# Mutating a minibinder against a Type I restriction enzyme R protein N-terminal domain

A phenylalanine sits in a loop at the heart of this site, with a proline and a leucine on nearby strands and a helical surface bearing arginines and glutamates alongside. The target is a bacterial Type I restriction enzyme R protein N-terminal domain-containing protein, and the binder is a 66-residue pair of helices. All structures here are computed, so every effect on binding is a prediction, not a measurement.

Target sequence: MGFQDSNYSIYEKIPCFITGRLVYDTDRERIKQKLARFMVEELGYYLDDFVVDRDILIQVGGVKVKAIVDLSVVVDGKTLMILRGGPGSVVTRESGTVAAARLLETDYIVPWAVQANLFDASILDVKKKKAVAYGWDNIPTRKELISMTSQWPPPKLPEQRVPVERQILYSYDTHG

Starting binder: GLSLRERFEDFQERALEVVEEFRAAFANRSGSRASKRRLARLKRRYAELDEEYERLRAEAEAERAQ

Modelled complex:
Amino acid sequence: MGFQDSNYSIYEKIPCFITGRLVYDTDRERIKQKLARFMVEELGYYLDDFVVDRDILIQVGGVKVKAIVDLSVVVDGKTLMILRGGPGSVVTRESGTVAAARLLETDYIVPWAVQANLFDASILDVKKKKAVAYGWDNIPTRKELISMTSQWPPPKLPEQRVPVERQILYSYDTHG
Amino acid sequence: GLSLRERFEDFQERALEVVEEFRAAFANRSGSRASKRRLARLKRRYAELDEEYERLRAEAEAERAQ
Repeated sequence: MGFQDSNYSIYEKIPCFITGRLVYDTDRERIKQKLARFMVEELGYYLDDFVVDRDILIQVGGVKVKAIVDLSVVVDGKTLMILRGGPGSVVTRESGTVAAARLLETDYIVPWAVQANLFDASILDVKKKKAVAYGWDNIPTRKELISMTSQWPPPKLPEQRVPVERQILYSYDTHG
Repeated sequence: GLSLRERFEDFQERALEVVEEFRAAFANRSGSRASKRRLARLKRRYAELDEEYERLRAEAEAERAQ
């Protein structure tokens, strides 16, 4: 028992459904992979709709950290929705995911966001900062998402709000 | 036989092949019955890979608990 052969389980690599590359099988990655597969297999999304692991650089009081957006849905060059995964309650992470959607693009807020765990999802109206539905089955189909984003572009995040959203994202992303 | 690590590596190699086929099928996706059948077959193969992976993980955890 002196050697824990932990390489067999928690950090073994699995293929990324979107990129075709091996990635570590973490709780967050498991949620991301299952989410992407569900959307492609059941909800009509294409693989090329997704951009994985986009970074948001946060500078808060001289501290630089990096927040990750697990999945971004891009149609015709427009980021219509982001999705983030994590173990634990989707409700407690809603504010951080709304903040990420508001910060990701410079010229507009991303209008829709999803926070998911393995069992549940919160479907978020980013402009209104509120959940409109819960459950993986309520993640919009590709066709529904396009219909839900007919007004383009969404408003840009006011400059005064940027530091507030960065603080929210920092707080929820670094503390859980 | 193969060690548990070698079995994970073998799984990973086969899984990458299935993922690449799946990616290609979705890149060429159409509404045709043939395209829909191909995608359905690949979904089943992918589900079989998921089940195999979970069995390998369970075996690895059982060995660790000994």

At the outset, binder helix 1 runs from target K13 and L22, past P15 and the loop phenylalanine F17, to V40 and L47. Helix 2 mostly meets charged target residues: D25, R30, R37 and E41. Each step mutates the parent sequence, meaning the highest-ranked design so far. Residues belong to the binder unless marked as the target's.

## Step 1: R5D/F22R/F26W/R64I

R5D/F22R/F26W/R64I ranks lower than the starting design. In helix 1, F22 rests on target F17 and F26 on target V40 and L47, while R5 and R64 have no lasting contacts. The variant cannot be placed reliably, but a new charge and a larger ring may suit that nonpolar patch poorly.

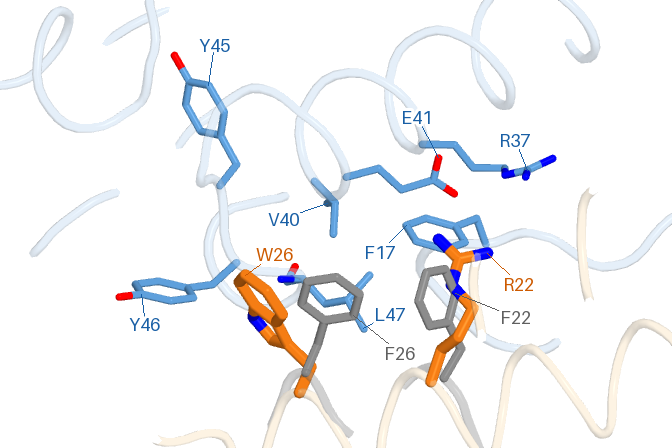
F26W and F22R, overlaid on the parent's pose near target F17, V40 and L47, with old side chains gray, new ones orange and target residues blue. Only one of the repeated predictions is pictured each time, with dashes for its possible hydrogen bonds; the description keeps to bonds found in a majority of the models.

## Step 2: L4V/R5E/Q12V/K43R

This set also ranks lower. Q12 hydrogen-bonds to the backbone of target K13, which a valine side chain cannot do. That is a plausible cost, though the new pose is uncertain and K43, against target E41, changes too, as do the noncontacting L4 and R5.

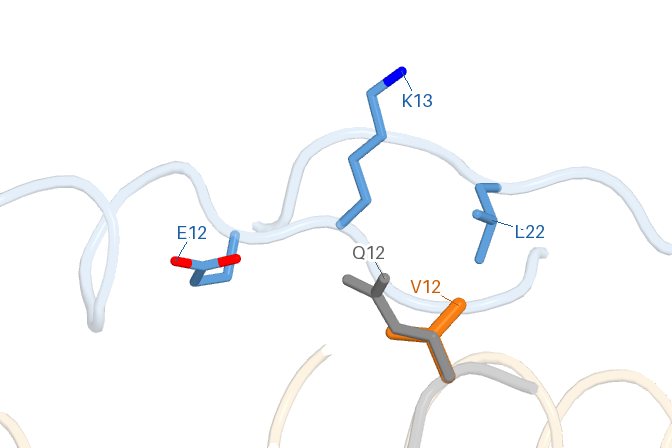
Q12V beside target E12, K13 and L22, overlaid on the parent's pose.

## Step 3: R5E/F11N/Q12V/L16R

With R5E/F11N/Q12V/L16R, the design ranks lower. R5 and F11 make no steady contact, but Q12 again gives up its amide, and a charged side chain replaces the leucine lying against target L22. Either could explain why no dependable pose emerges.

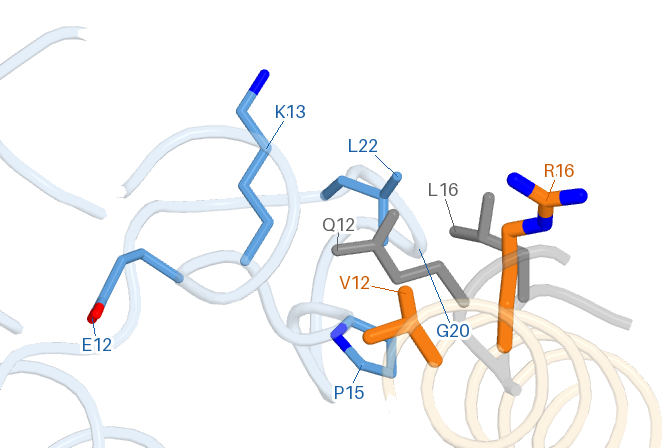
Q12V and L16R near target K13, P15 and L22.

## Step 4: V19M/E54Q

V19M/E54Q ranks lower than the parent sequence. V19 fits against target P15, and E54 in helix 2 forms a salt bridge with target R30. Methionine may be too long, and glutamine lacks the charge, but the modelled complex is too uncertain to confirm either explanation.

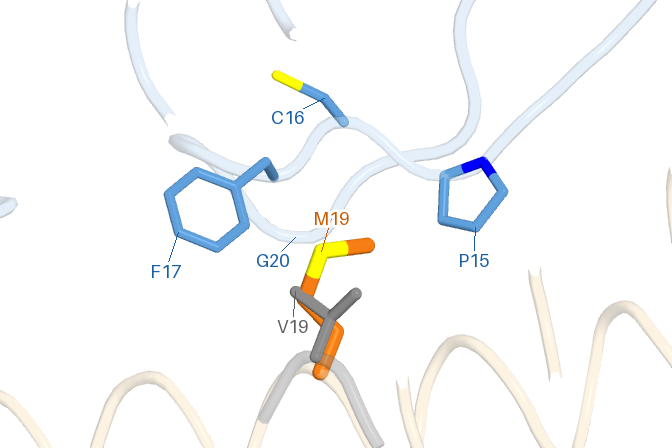
V19M beside target P15, C16 and F17.

## Step 5: L16N/E63G

The L16N/E63G variant ranks lower, and its placement is unclear. Asparagine offers target L22 less nonpolar surface than L16 does. E63 is off the interface, although a glycine there could loosen helix 2.

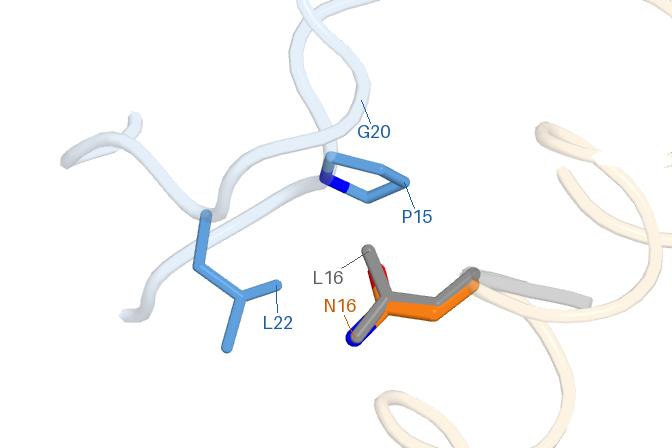
L16N near target P15, G20 and L22, superimposed on the parent's pose.

## Step 6: F8W/K43Q

Pairing F8W with K43Q gives a lower rank. F8 has no steady partner, whereas K43 lies against target E41, where a positive charge may help. Without a trustworthy pose, neither that lost charge nor the bulkier ring can be singled out.

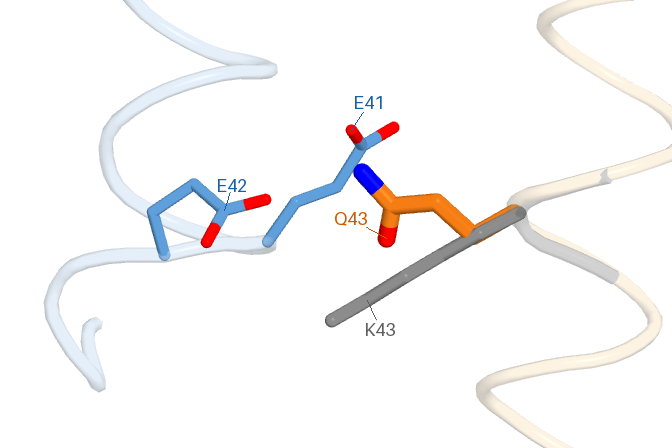
K43Q near target E41 and E42, overlaid on the parent's pose.

## Step 7: F8W/D50Q

F8W/D50Q ranks lower as well, with no settled pose. Neutral glutamine cannot keep the salt bridge between D50 and target R37. Tryptophan is shared with step 6, however, so it may also be a burden.

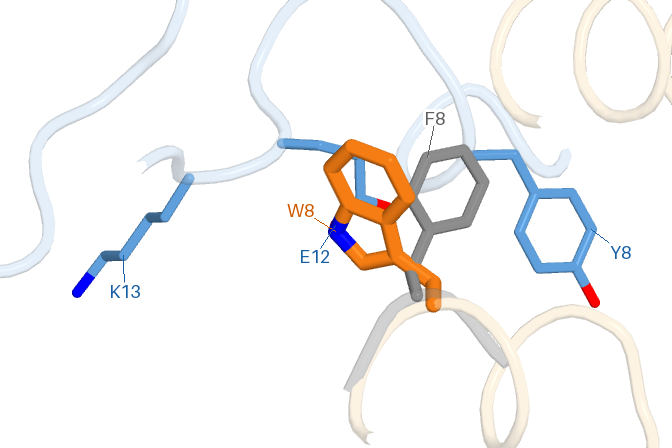
F8W near target Y8, E12 and K13, superimposed on the parent's pose.

## Step 8: F26Y/E61L

F26Y/E61L ranks lower. It adds a hydroxyl to the ring touching target V40 and L47, and puts a hydrophobic residue at a helix 2 position with no partner. The new geometry is unreliable, and the old contacts offer no clear explanation.

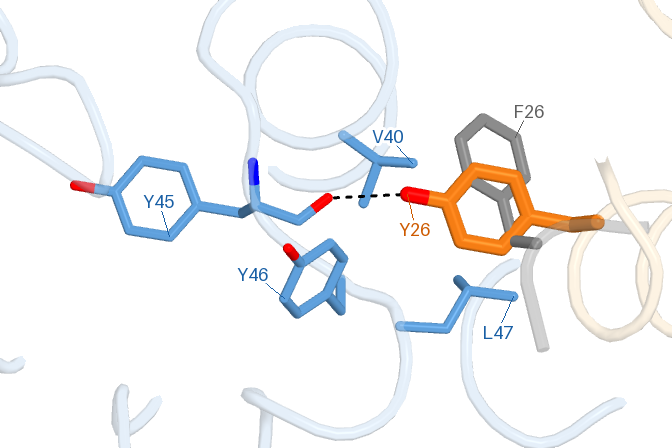
F26Y beside target V40, Y45 and L47.

## Step 9: R5Q/L16A/F22M/R23N

This combination ranks lower, leaving the starting design as the parent sequence. Besides changing R5, it trims L16 against target L22, removes the ring against target F17, and shortens R23, which reaches the backbone of target I18. No firm pose results, perhaps because helix 1 gives up so much at once.

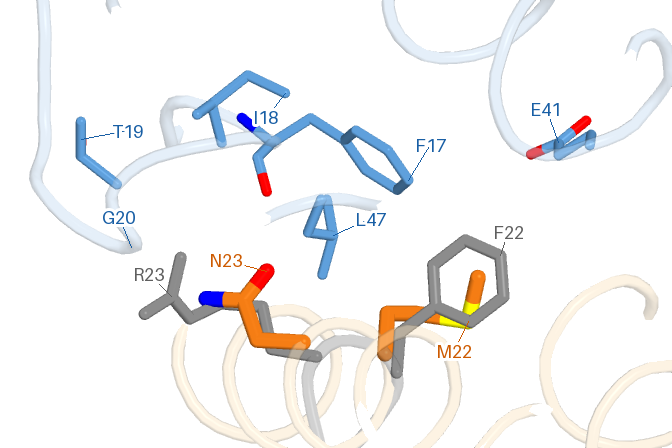
R23N and F22M near target F17, I18 and T19, overlaid on the parent's pose.

## Step 10: F26Y/K43R

F26Y/K43R ranks higher and becomes the parent sequence. Y26 stays on target V40 but exchanges target L47 for E41. Where K43 simply touches target E41, R43 hydrogen-bonds to its backbone. R23 also gains a hydrogen bond to the backbone of target F17 and contact with target G20.

Tyrosine and arginine plausibly suit this border between nonpolar and acidic surface. Each appears in a lower-ranked variant, in steps 8 and 2, so either they work together or their earlier companions mask a benefit.

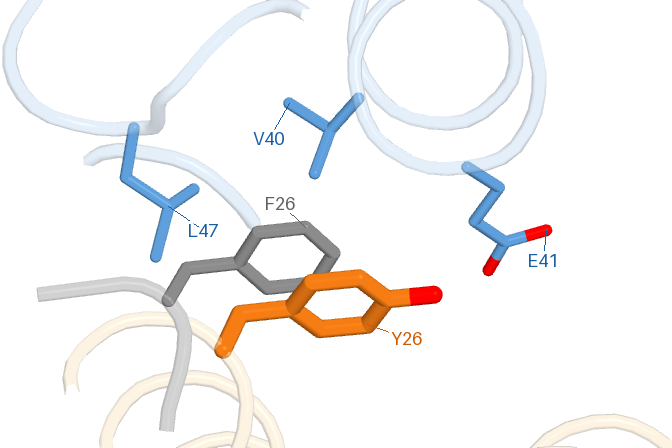
F26Y beside target V40, E41 and L47.

## Step 11: F8Y/V19I

Against the new parent sequence, F8Y/V19I ranks far lower. F8 now touches target Y11, and V19 remains on target P15. Although both mutations are conservative, the variant has no reliable pose. Taken with V19M, this suggests limited room at position 19, though neither mutation is tested alone.

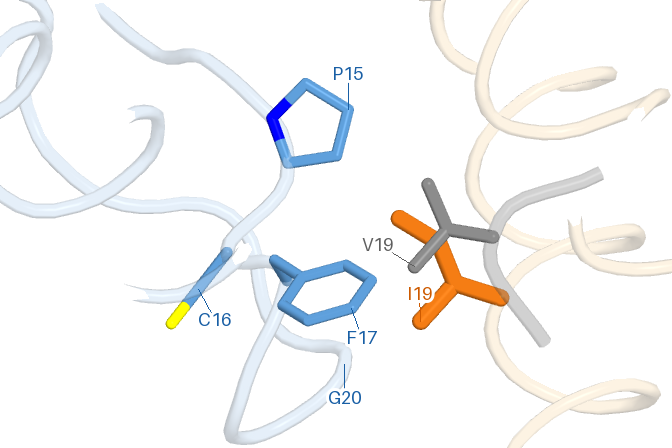
V19I near target P15, C16 and F17.

## Step 12: R5K/L16N/Y46F/E54L

The rank is far lower with R5K/L16N/Y46F/E54L. In the parent sequence, R5 meets target Y11, L16 covers target P15 and L22, Y46 leans on target R37, and E54 pairs with target R30. Losing the leucine's packing and the salt bridge seems costly, but the new contacts cannot be read with confidence.

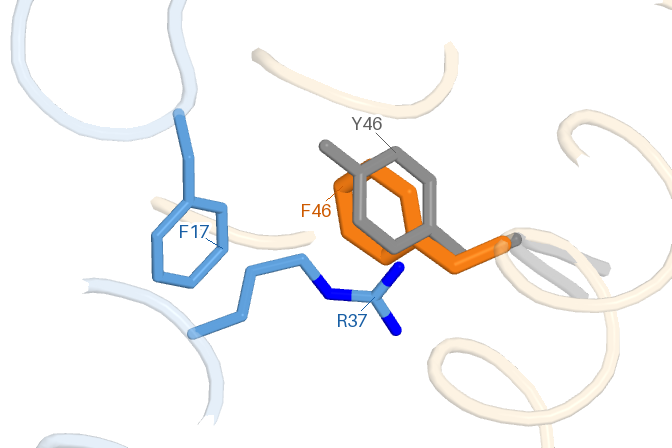
Y46F near target F17 and R37, superimposed on the parent's pose.

## Step 13: Q12Y/F22L

Q12Y/F22L ranks far higher, and both mutations are carried forward. Q12 hydrogen-bonds to the target backbone at I10 and K13. Y12 bonds to it at Y11 and K13, keeps the contact with target L22, and adds packing against target K13. Unlike valine, tyrosine supplies a polar tip as well as a broad nonpolar face, which may be why it suits this strand.

Binder L22 still touches target F17 but loses the contact F22 makes with target E41. Meanwhile Y26 gains target F17, and A15 leaves target P15. The improvement cannot be divided between the mutations.

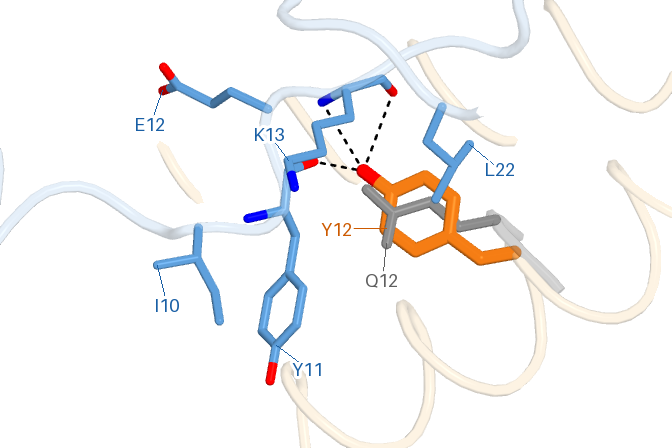
Q12Y among target I10, Y11, K13 and L22.

## Step 14: R23T/R57D

R23T/R57D ranks far lower and cannot be positioned with confidence. R23 hydrogen-bonds to the target backbone at F17 and I18, a reach threonine probably cannot match. R57D removes a positive charge near target R30, but also puts an acid where R57 forms a salt bridge with target D25.

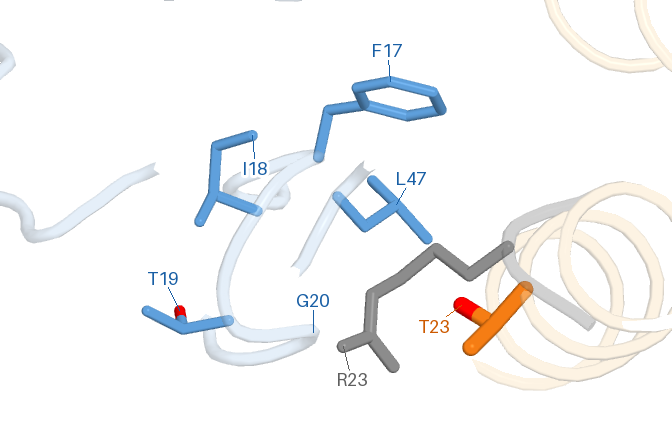
R23T near target F17, I18 and G20, overlaid on the parent's pose.

## Step 15: E9T/E20N/R55E/A60I

This set ranks higher and joins the parent sequence. None of the replaced residues has a steady contact. N20 now hydrogen-bonds to the backbone of target G20, and I60, late in helix 2, nestles against target Y8 and Y11. T9 and E55 remain off the interface, so the amide and the larger hydrophobe are the likelier contributors.

Elsewhere, L16 gains target R21 and V19 gains target F17. R57 loses both its salt bridge with target D25 and its unfavorable closeness to target R30.

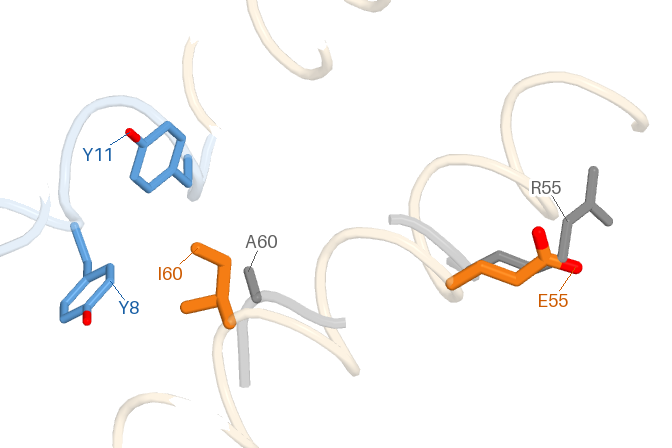
A60I and R55E, with target Y8 and Y11.

## Step 16: Y26K/R64I

With Y26K/R64I, the design ranks far lower. Y26 spans target F17, V40 and E41, hydrogen-bonding to the last, while R64 touches target Y8 and forms a salt bridge with target E12. The variant's pose is doubtful, but the missing ring and the missing salt bridge are both plausible costs.

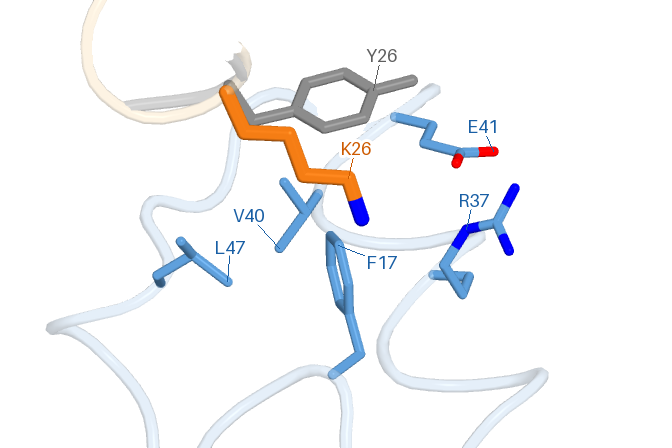
Y26K near target F17, V40 and E41, superimposed on the parent's pose.

## Step 17: N20V/I60T

N20V/I60T ranks far lower and is not kept. V20 loses target G20, and the smaller, more polar T60 keeps target Y11 but loses target Y8. The step 15 changes at L16, V19 and R57 reverse, and R23 leaves target T19. Since T9 and E55 are still present, this supports a role for N20, I60 or both.

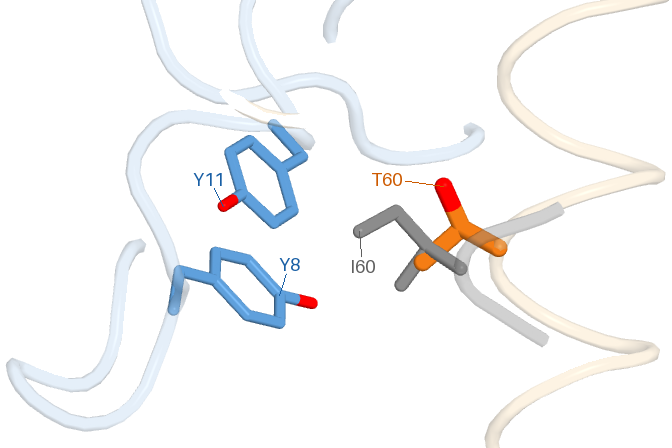
I60T beside target Y8 and Y11.

## The design with E9T/Q12Y/E20N/F22L/F26Y/K43R/R55E/A60I

The best design comes from step 15 and retains the mutations of steps 10 and 13. It ranks far higher than the start, with a confidently predicted interface.

Final binder: GLSLRERFTDFYERALEVVNELRAAYANRSGSRASKRRLARLRRRYAELDEEYEELRAEIEAERAQ

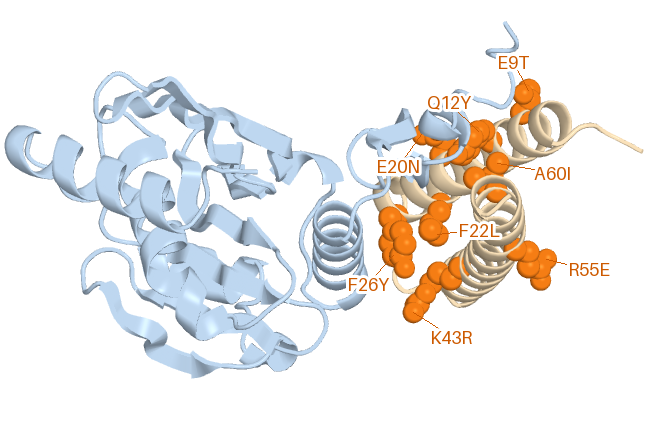
The final complex, with the target pale blue, the binder pale orange and side chains that differ from the start as orange spheres.

## What this target wants from a binder

Along helix 1, the predictions favor side chains that hydrogen-bond to the target's backbone: tyrosine at 12 for target I10, Y11 and K13, a short amide at 20 for target G20, and a long arginine at 23 for target F17 and I18. In the binder's loop, R29 does likewise for target V40 and Y45. Nonpolar residues fill the gaps, with F8 on target Y11, L16 on target L22, a compact V19 on target P15, and leucine at 22 on target F17. Tyrosine at 26 combines both roles, offering its ring to target F17 and V40 and a hydrogen bond to target E41.

Along helix 2, they favor complementary charges: R43 for target E41, E54 for target R30, and R57 and R64 for target E12. Y53 hydrogen-bonds to target D25, and hydrophobic I60 covers target Y8 and Y11. The match is imperfect, since R43 lies near target R37 and E61 near target E12.

The predictions disfavor variants that put valine at 12 or 20, make 16 small or polar, enlarge 19, shorten 23, place a positive charge at 22 or 26, or remove the acid at 54. Every step changes several residues, so these preferences are inferred from combinations, and as F26Y and K43R show, a mutation can fare differently in different company.